The target is an HPt domain-containing protein from Bacteriovoracales.

Target sequence: MEKSLNSHIQKLLPKFKESKKTEINYLLPKIATMQENELRQVLHKMAGSFSCYNFLKIGASLKAFEVDQDLDSKRHLVKKTLEEVLTEL

Starting nanobody binder, numbered sequentially along the chain: EVQLVESGGRLVRTGGSLRLSCAASGSTFSSKHFGWFRQAPGKEREVVALILKHPGPAFHADFVKGRFTISRDNAKNTVYLQMNSLKPEDTAVYYCAALRLRVSDDYWGQGTQVTVSS

A model of the two together, with the target as the first chain:
Amino acid sequence: MEKSLNSHIQKLLPKFKESKKTEINYLLPKIATMQENELRQVLHKMAGSFSCYNFLKIGASLKAFEVDQDLDSKRHLVKKTLEEVLTEL
Amino acid sequence: EVQLVESGGRLVRTGGSLRLSCAASGSTFSSKHFGWFRQAPGKEREVVALILKHPGPAFHADFVKGRFTISRDNAKNTVYLQMNSLKPEDTAVYYCAALRLRVSDDYWGQGTQVTVSS
């Protein structure tokens, strides 16, 4: 995880984390039943926002799922990964 | 806790191939994410590739896509980086890391030098 954050991002970081915890909690129960394209769109947007806040490993992990051809069979892994992210924020 | 030992770095010519290995010992291997990172002199360490805990997918940075492949062999507790079509700009110390997705708990190897000559 990058330690080099500009002062503007540092000031916004607590609110970003709170917003992402809320978003992940809302998403978790829906992962199993969402349409696959919808899940890819959510993963795409979330990966981008984490990367913008310099959570590069989280961003990369979500991007890996977004582009996985077998995403539908790996929904349980997406759920587990987001649960891991939630405990680390 | 995990201990990581990289190997396989050496001098190769442009266009050549090389496979790096990262032997892991200690904690359960299959439950860990792993990554390869590199650092050239005077530059910050950058992500090359990441492989999520088994059976999770892999990520490759855009600058190595199509040329490098990360893989893991859970039976051998080893992570690999297959490097093809090497370029001089790939010259760096390559580090294996066992990762958590949060900021601060990565375990790092000592690194292995890859040098690509023109």

All structures and binding outcomes here are computed predictions, and none comes from an experiment.

## Mutant 1: L52Q

Would L52Q, in the binder's CDR2 loop, change predicted binding relative to the starting design?

Yes, it is predicted to bind more weakly. Neither design has a reliable position on the target, so contacts cannot explain the loss. Glutamine puts a polar amide in place of a hydrophobic branch, which suggests that nonpolar character helps here. The starting design remains the running best.

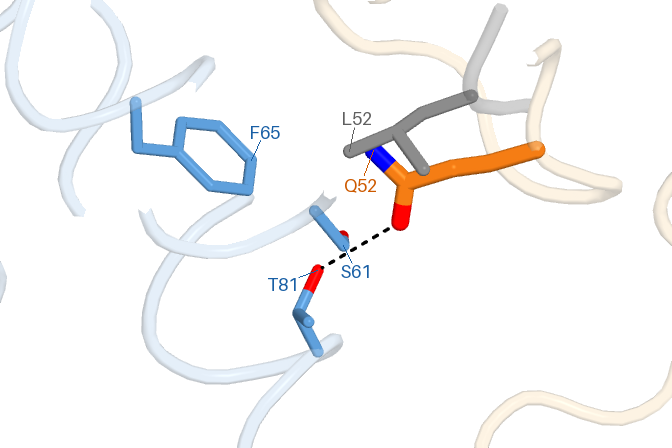
L52Q is shown with target S61, F65 and T81, with the old side chain gray, the new one orange and target residues blue. Throughout, dashed lines are the polar contacts of just the one model drawn; the discussion ignores those that don't recur across predictions.

## Mutant 2: F59L+R102H

Does predicted binding survive F59L+R102H intact?

No, it weakens. The binder loses an aromatic ring in CDR2 and trades a long, positive side chain in CDR3 for a mostly neutral ring. Its placement is still uncertain, and either substitution could be responsible.

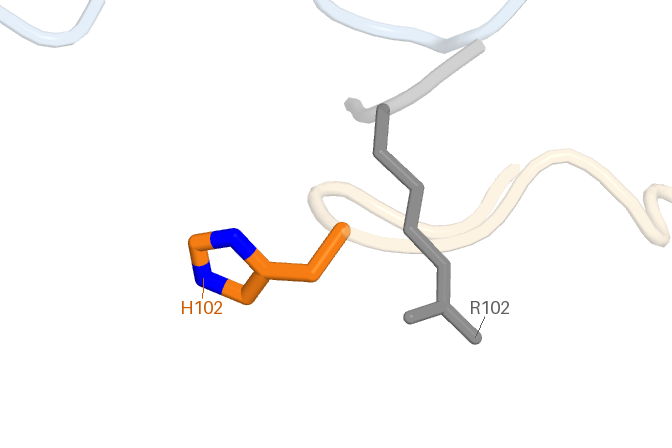
R102H is shown with the old binder laid onto the new pose and no target residue near enough to draw.

## Mutant 3: V103W+S104D

How is the computed favourability of binding affected by V103W+S104D?

It goes down. Two small neighbours in CDR3 become a bulky indole and a carboxylate. The added size or charge may suit the loop poorly, but there are no trustworthy contacts to confirm either idea.

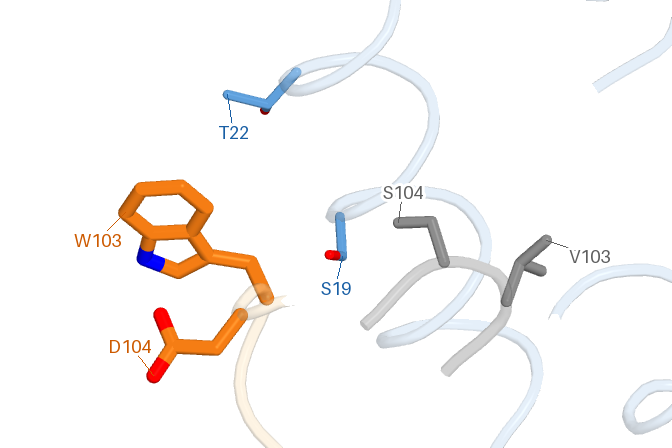
V103W+S104D is shown with target S19 and T22, the old binder overlaid on the new pose.

## Mutant 4: F59W

What is the predicted verdict on F59W: tighter, looser or the same binding?

About the same. Tryptophan enlarges this CDR2 side chain while keeping it aromatic, which may be why it is tolerated. The binder still finds no definite site, and the running best keeps F59.

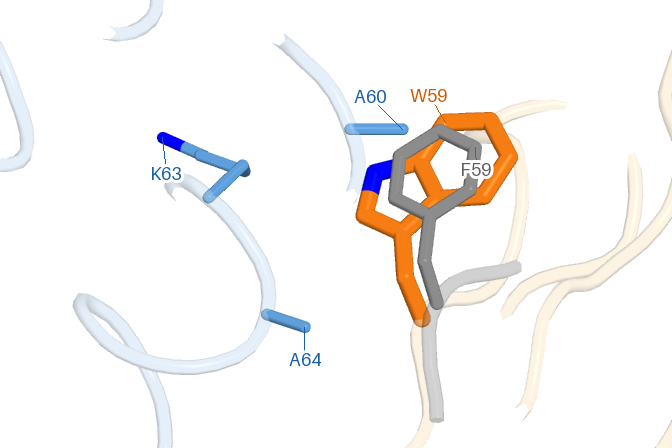
F59W is shown with target A60, K63 and A64.

## Mutant 5: P57D+L101D

Would P57D+L101D be expected to bind any differently from the running best?

Yes, more weakly. Negative charges replace a rigid proline in CDR2 and a hydrophobic leucine in CDR3. Carboxylates are costly to bury without a partner, though the uncertain pose leaves that only a possible cause.

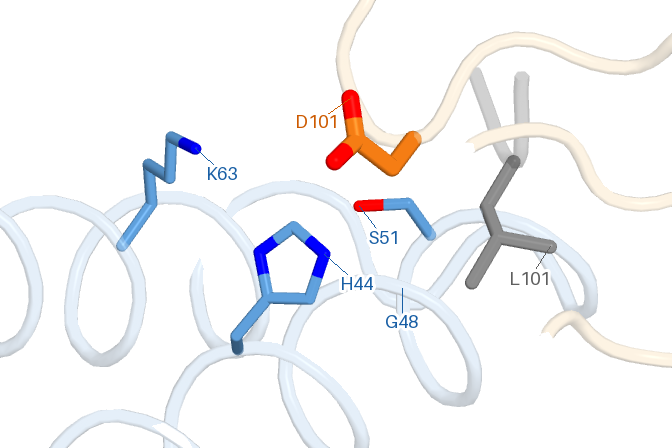
L101D is shown with target H44, G48, S51 and K63, the old binder overlaid on the new pose.

## Mutant 6: F59W+L101V

Does modelled binding hold up under F59W+L101V?

No, it weakens. F59W alone makes little difference, so suspicion falls on L101V in CDR3. Valine is shorter than leucine and branches closer to the backbone, so reach or shape may matter, although no dependable contacts show how.

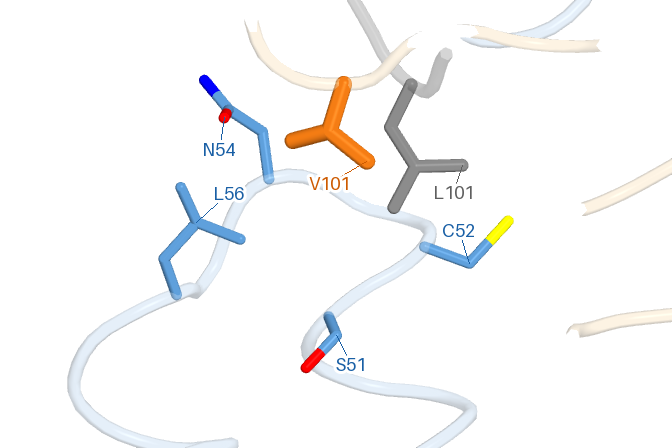
L101V is shown with target S51, C52, N54 and L56, the old binder overlaid on the new pose.

## Mutant 7: P57L+V103Y

What does P57L+V103Y do to the predicted favourability of binding?

It lowers it. CDR2 loses the backbone restraint of proline, while CDR3 gains a large phenol ring. The way the two proteins meet remains unresolved, and this mutant cannot separate the two effects.

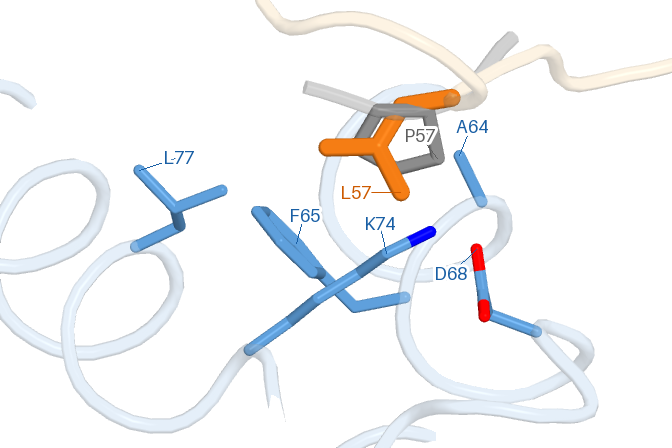
P57L is shown with target A64, F65, D68, K74 and L77.

## Mutant 8: L101G

Is computed binding tighter, looser or the same with L101G?

Looser. Glycine removes the side chain and gives the CDR3 backbone more freedom. Contacts offer no explanation, but the result fits the mutants carrying aspartate or valine here, suggesting that leucine's hydrophobic bulk is useful.

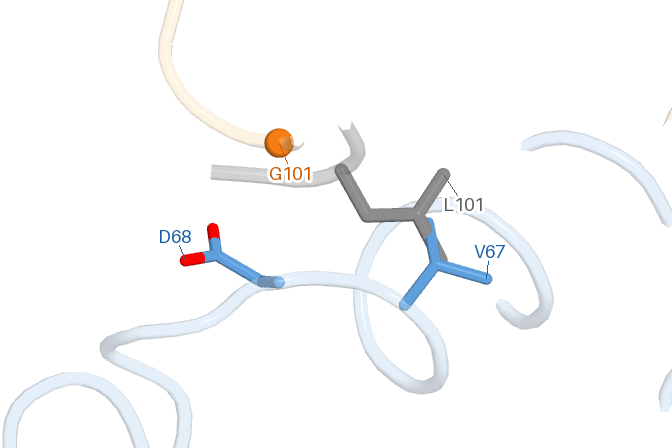
L101G is shown with target V67 and D68, the old binder overlaid on the new pose.

## Mutant 9: P57L

Would P57L alone alter how strongly the nanobody is predicted to bind?

Yes, it binds more weakly in the model. Leucine keeps this CDR2 position nonpolar, so hydrophobicity seems insufficient. Proline's compact ring or its hold on the backbone may be what counts, though neither pose is firm enough to tell.

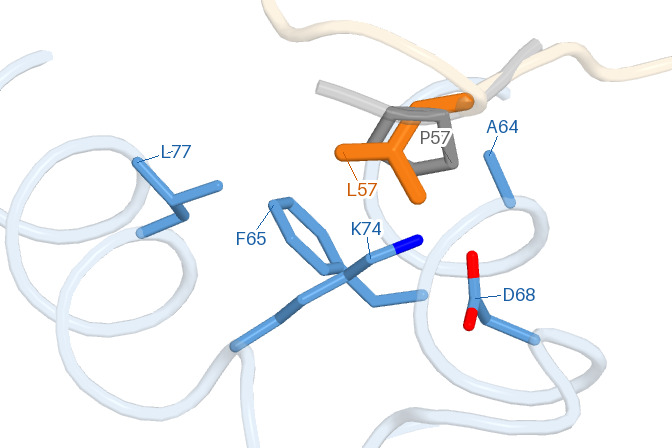
P57L is shown on its own with target A64, F65, D68, K74 and L77.

## Mutant 10: P57R+L101I

Does predicted binding come through P57R+L101I intact?

No, it weakens. A flexible, positive side chain replaces the CDR2 proline, and the CDR3 leucine becomes its beta-branched isomer. Losing proline is a plausible cause given P57L, but isoleucine may also contribute, and the contacts remain unknown.

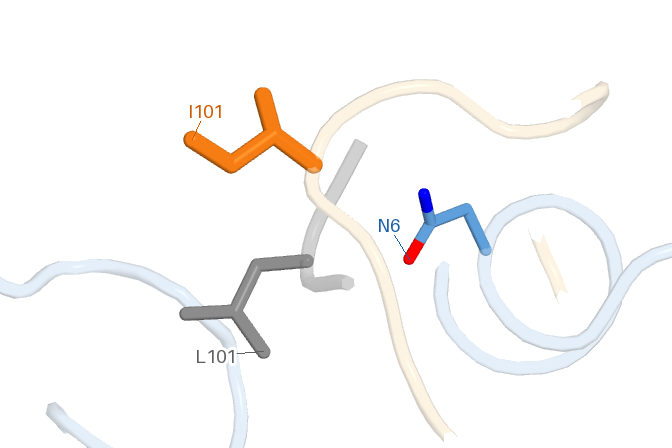
L101I is shown with target N6, the old binder overlaid on the new pose.

## Mutant 11: L52Y+R102E

How does the modelled favourability of binding respond to L52Y+R102E?

It falls. Tyrosine adds bulk and a hydroxyl to CDR2, while glutamate reverses a charge in CDR3. With no settled pose and neither substitution tried alone, the cause stays open.

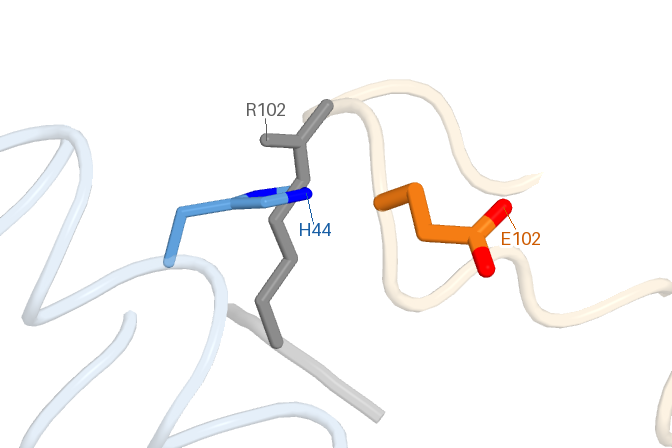
R102E is shown with target H44, the old binder overlaid on the new pose.

## Mutant 12: P57D

What is the computed verdict on P57D: tighter, looser or the same binding?

Looser, again without reliable contacts. Both an acidic and a hydrophobic replacement now do worse on their own at this CDR2 position. The simplest inference is that the loop benefits from proline itself.

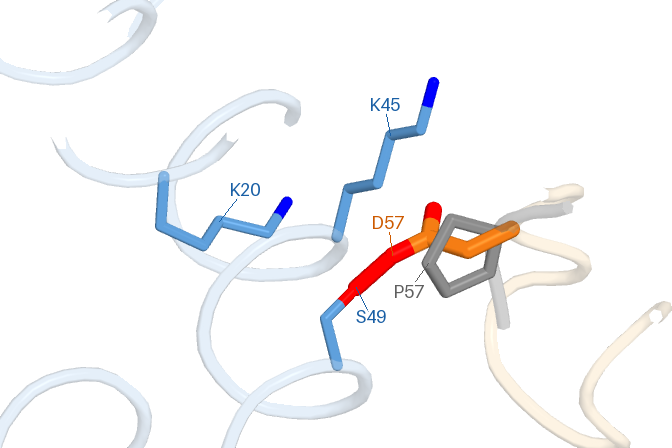
P57D is shown with target K20, K45 and S49, the old binder overlaid on the new pose.

## Mutant 13: V103I+D106G

Would V103I+D106G leave predicted binding any different from that of the running best?

Yes, weaker. Within CDR3, one hydrophobic side chain grows by a carbon and an acidic one disappears. Extra bulk, lost charge or a floppier backbone could each matter, and the pose is too uncertain to choose among them. The starting design is still the running best.

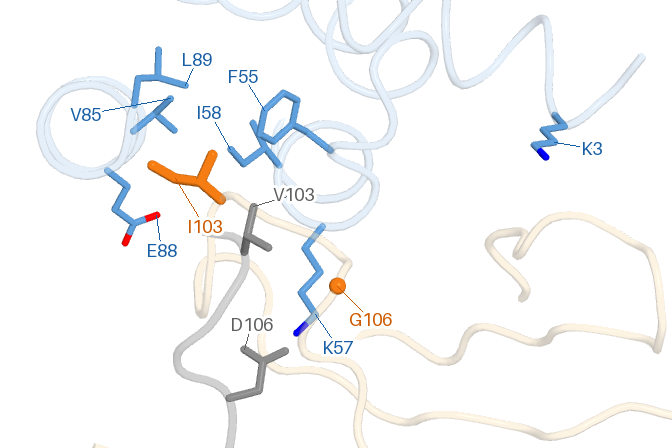
V103I+D106G is shown with target residues including K57, I58, V85 and E88.

## Mutant 14: R102G

Does modelled binding survive R102G intact?

Yes, and it improves greatly. With arginine at this CDR3 position the binder has no definite placement. With glycine it settles against a helical face of the target, and G102 makes a backbone hydrogen bond to target E88.

Glycine has no side chain to accommodate and can adopt backbone angles that other residues disfavour. Either property may let the loop lie close enough to bond. Merely removing the positive charge seems a poorer explanation, since the histidine and glutamate mutants do worse, although each carries a second substitution. R102G becomes the running best.

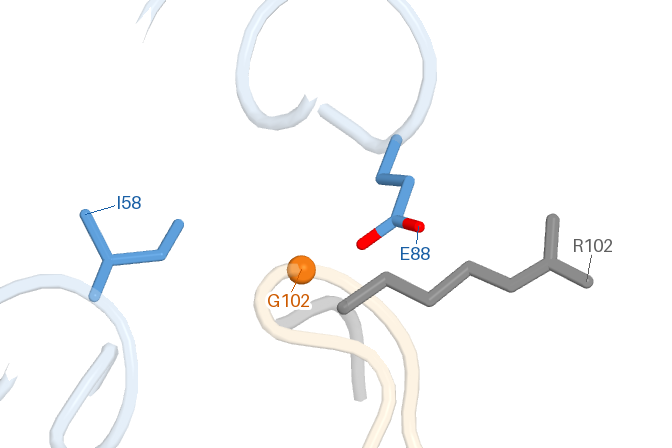
R102G is shown with target I58 and E88.

## Mutant 15: L101F+G102E

How is the predicted favourability of binding affected by L101F+G102E?

It drops sharply. In the running best, binder L101 rests against target S61 and E84, and both L101 and G102 form backbone hydrogen bonds to target E88. The mutant loses that well-defined pose. Phenylalanine may crowd the space leucine fills, while glutamate gives up glycine's freedom and brings negative charge toward an acidic patch. Either could be responsible, and neither is kept.

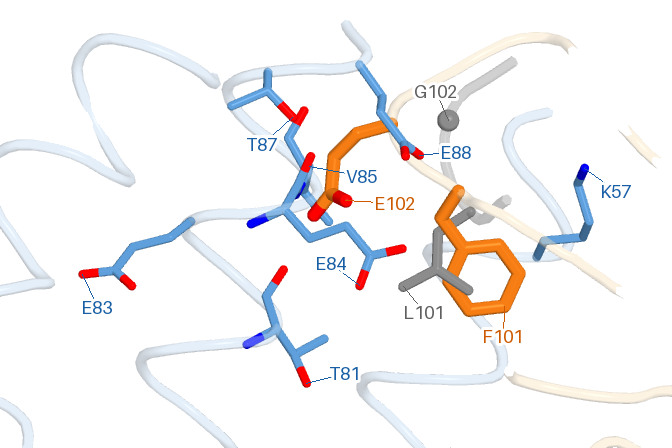
L101F+G102E is laid onto the earlier design's pose, with target residues including K57, E84, V85 and E88.

## Mutant 16: H33T

Is binding expected to be tighter, looser or the same with H33T?

Far looser. Binder H33, in CDR1, lies against target E84 and hydrogen bonds to it. Threonine can also donate a hydrogen bond, but it is probably too short to reach the carboxylate and lacks the ring's flat surface. This one substitution leaves the binder without a reliable placement, so H33 stays.

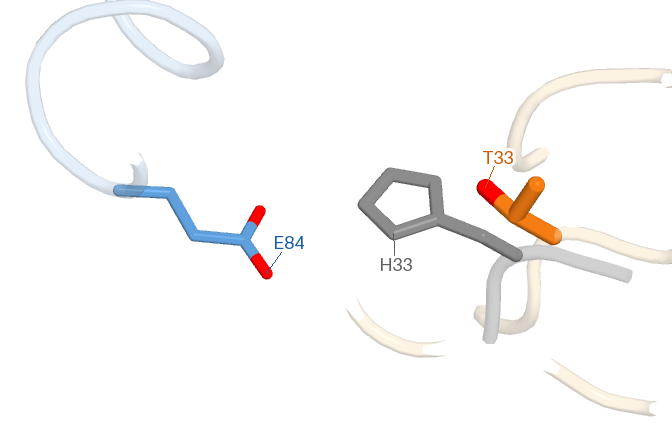
H33T is shown with target E84.

## Mutant 17: L99D+V103E

Would L99D+V103E bind any differently from the running best in the model?

Yes, much more weakly. Beforehand, binder L99 lies against target K57, while binder V103 makes a backbone hydrogen bond to that lysine and touches target E88. Afterwards, no clear pose remains.

Acids might seem good partners for lysine, but its long hydrocarbon stem also suits nonpolar packing, which aspartate supplies poorly. Glutamate at binder position 103 may meanwhile repel target E88. The two CDR3 substitutions cannot be judged separately, and both are dropped.

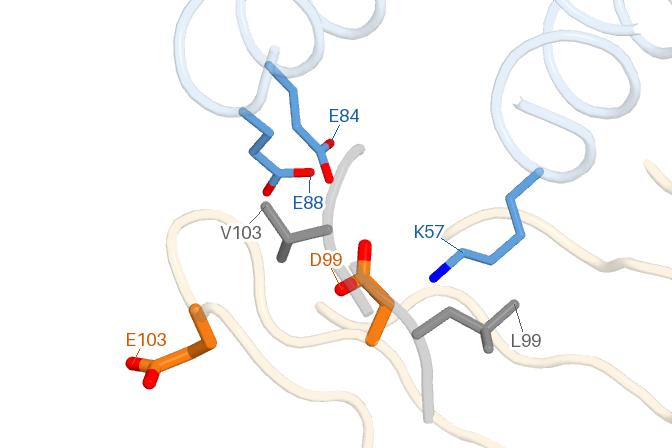
L99D+V103E is laid onto the earlier design's pose, with target K57, E84 and E88.

## Mutant 18: L99I+V103S

Does predicted binding hold up under L99I+V103S?

Yes, and it improves. Binder I99 preserves the packing against target K57, and binder S103 keeps the backbone hydrogen bond to it while giving up valine's contact with target E88. A small polar side chain may sit more comfortably beside these charges, or isoleucine may steady the base of CDR3. Neither effect is isolated, and both substitutions join R102G in the running best.

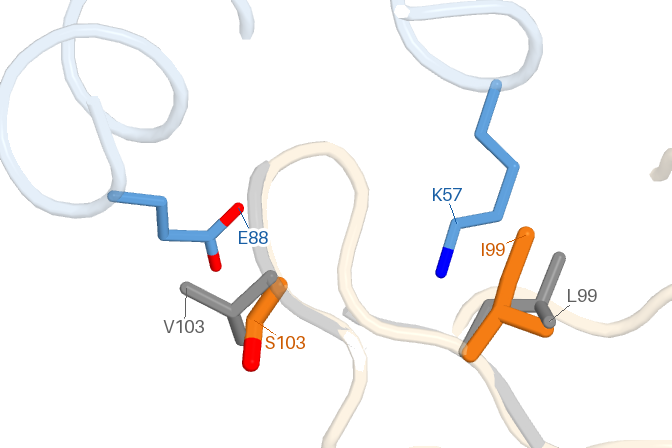
L99I+V103S is shown with target K57 and E88.

## Mutant 19: F34Y+I99V

What happens to the computed favourability of binding with F34Y+I99V?

It goes up. Binder position 34, in CDR1, makes no consistent target contact as either phenylalanine or tyrosine. In CDR3, V99 still leans on target K57 despite being a carbon smaller. Elsewhere, binder L101 gains a contact with target K57, and binder L50 trades its contact with that lysine for one with target S61.

This suggests a small resettling of the interface, caused by the smaller valine, an indirect effect of tyrosine, or both. The pair is carried forward.

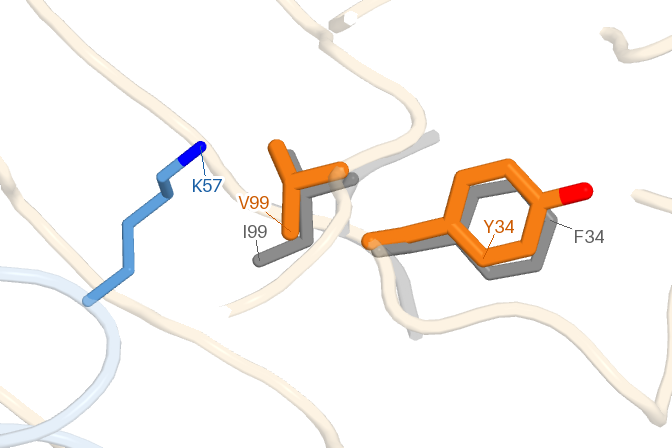
F34Y+I99V is shown with target K57.

## The overall best

Mutant 19 is the overall best. It differs from the starting design by F34Y+L99V+R102G+V103S and is predicted to bind far better, with a well-defined interface.

Final sequence: EVQLVESGGRLVRTGGSLRLSCAASGSTFSSKHYGWFRQAPGKEREVVALILKHPGPAFHADFVKGRFTISRDNAKNTVYLQMNSLKPEDTAVYYCAAVRLGSSDDYWGQGTQVTVSS

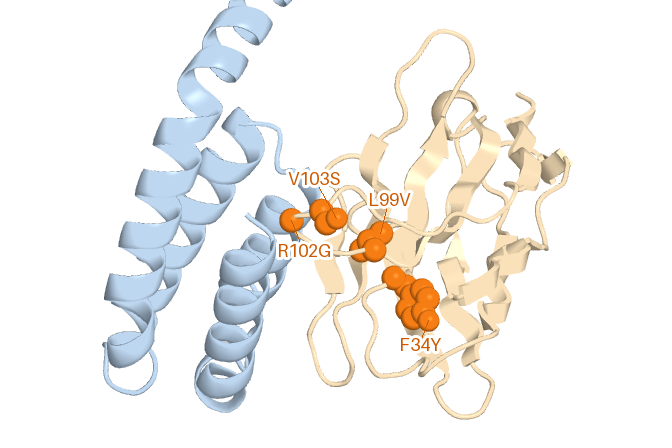
The final complex is shown with the target pale blue, the binder pale orange and the side chains that differ from the start as orange spheres.

## What this target wants from a binder

The predictions favour a CDR3 that brings its backbone close to target K57 and E88. Binder R100 and S103 make backbone hydrogen bonds to the lysine, and binder L101 and G102 do so to the glutamate. Salt bridges join binder R100 to target E88 and binder D106 to target K57. Glycine at 102 is the clearest preference, accompanied by leucine at 101 and, on evidence from paired substitutions, a compact hydrophobic residue at 99 and serine at 103.

Target E84 is best served by keeping the hydrogen bond from binder H33, and it also forms a salt bridge with binder K53. CDR2 supplies nonpolar packing: binder L50, L52, P57 and F59 cover the target surface from A60 to D68, and binder P55 reaches target L77. Leucine at 52 and proline at 57 are favoured over the replacements tried, while 59 tolerates phenylalanine or tryptophan, though those comparisons come from designs with uncertain poses.

The predictions disfavour shortening binder H33 to threonine, replacing P57, stripping away the side chain of L101 or placing arginine at 102. Less certainly, because the substitutions come in pairs, they also count against extra bulk at 103 and new acidic side chains from 99 to 104, a stretch that runs close to target E84 and E88.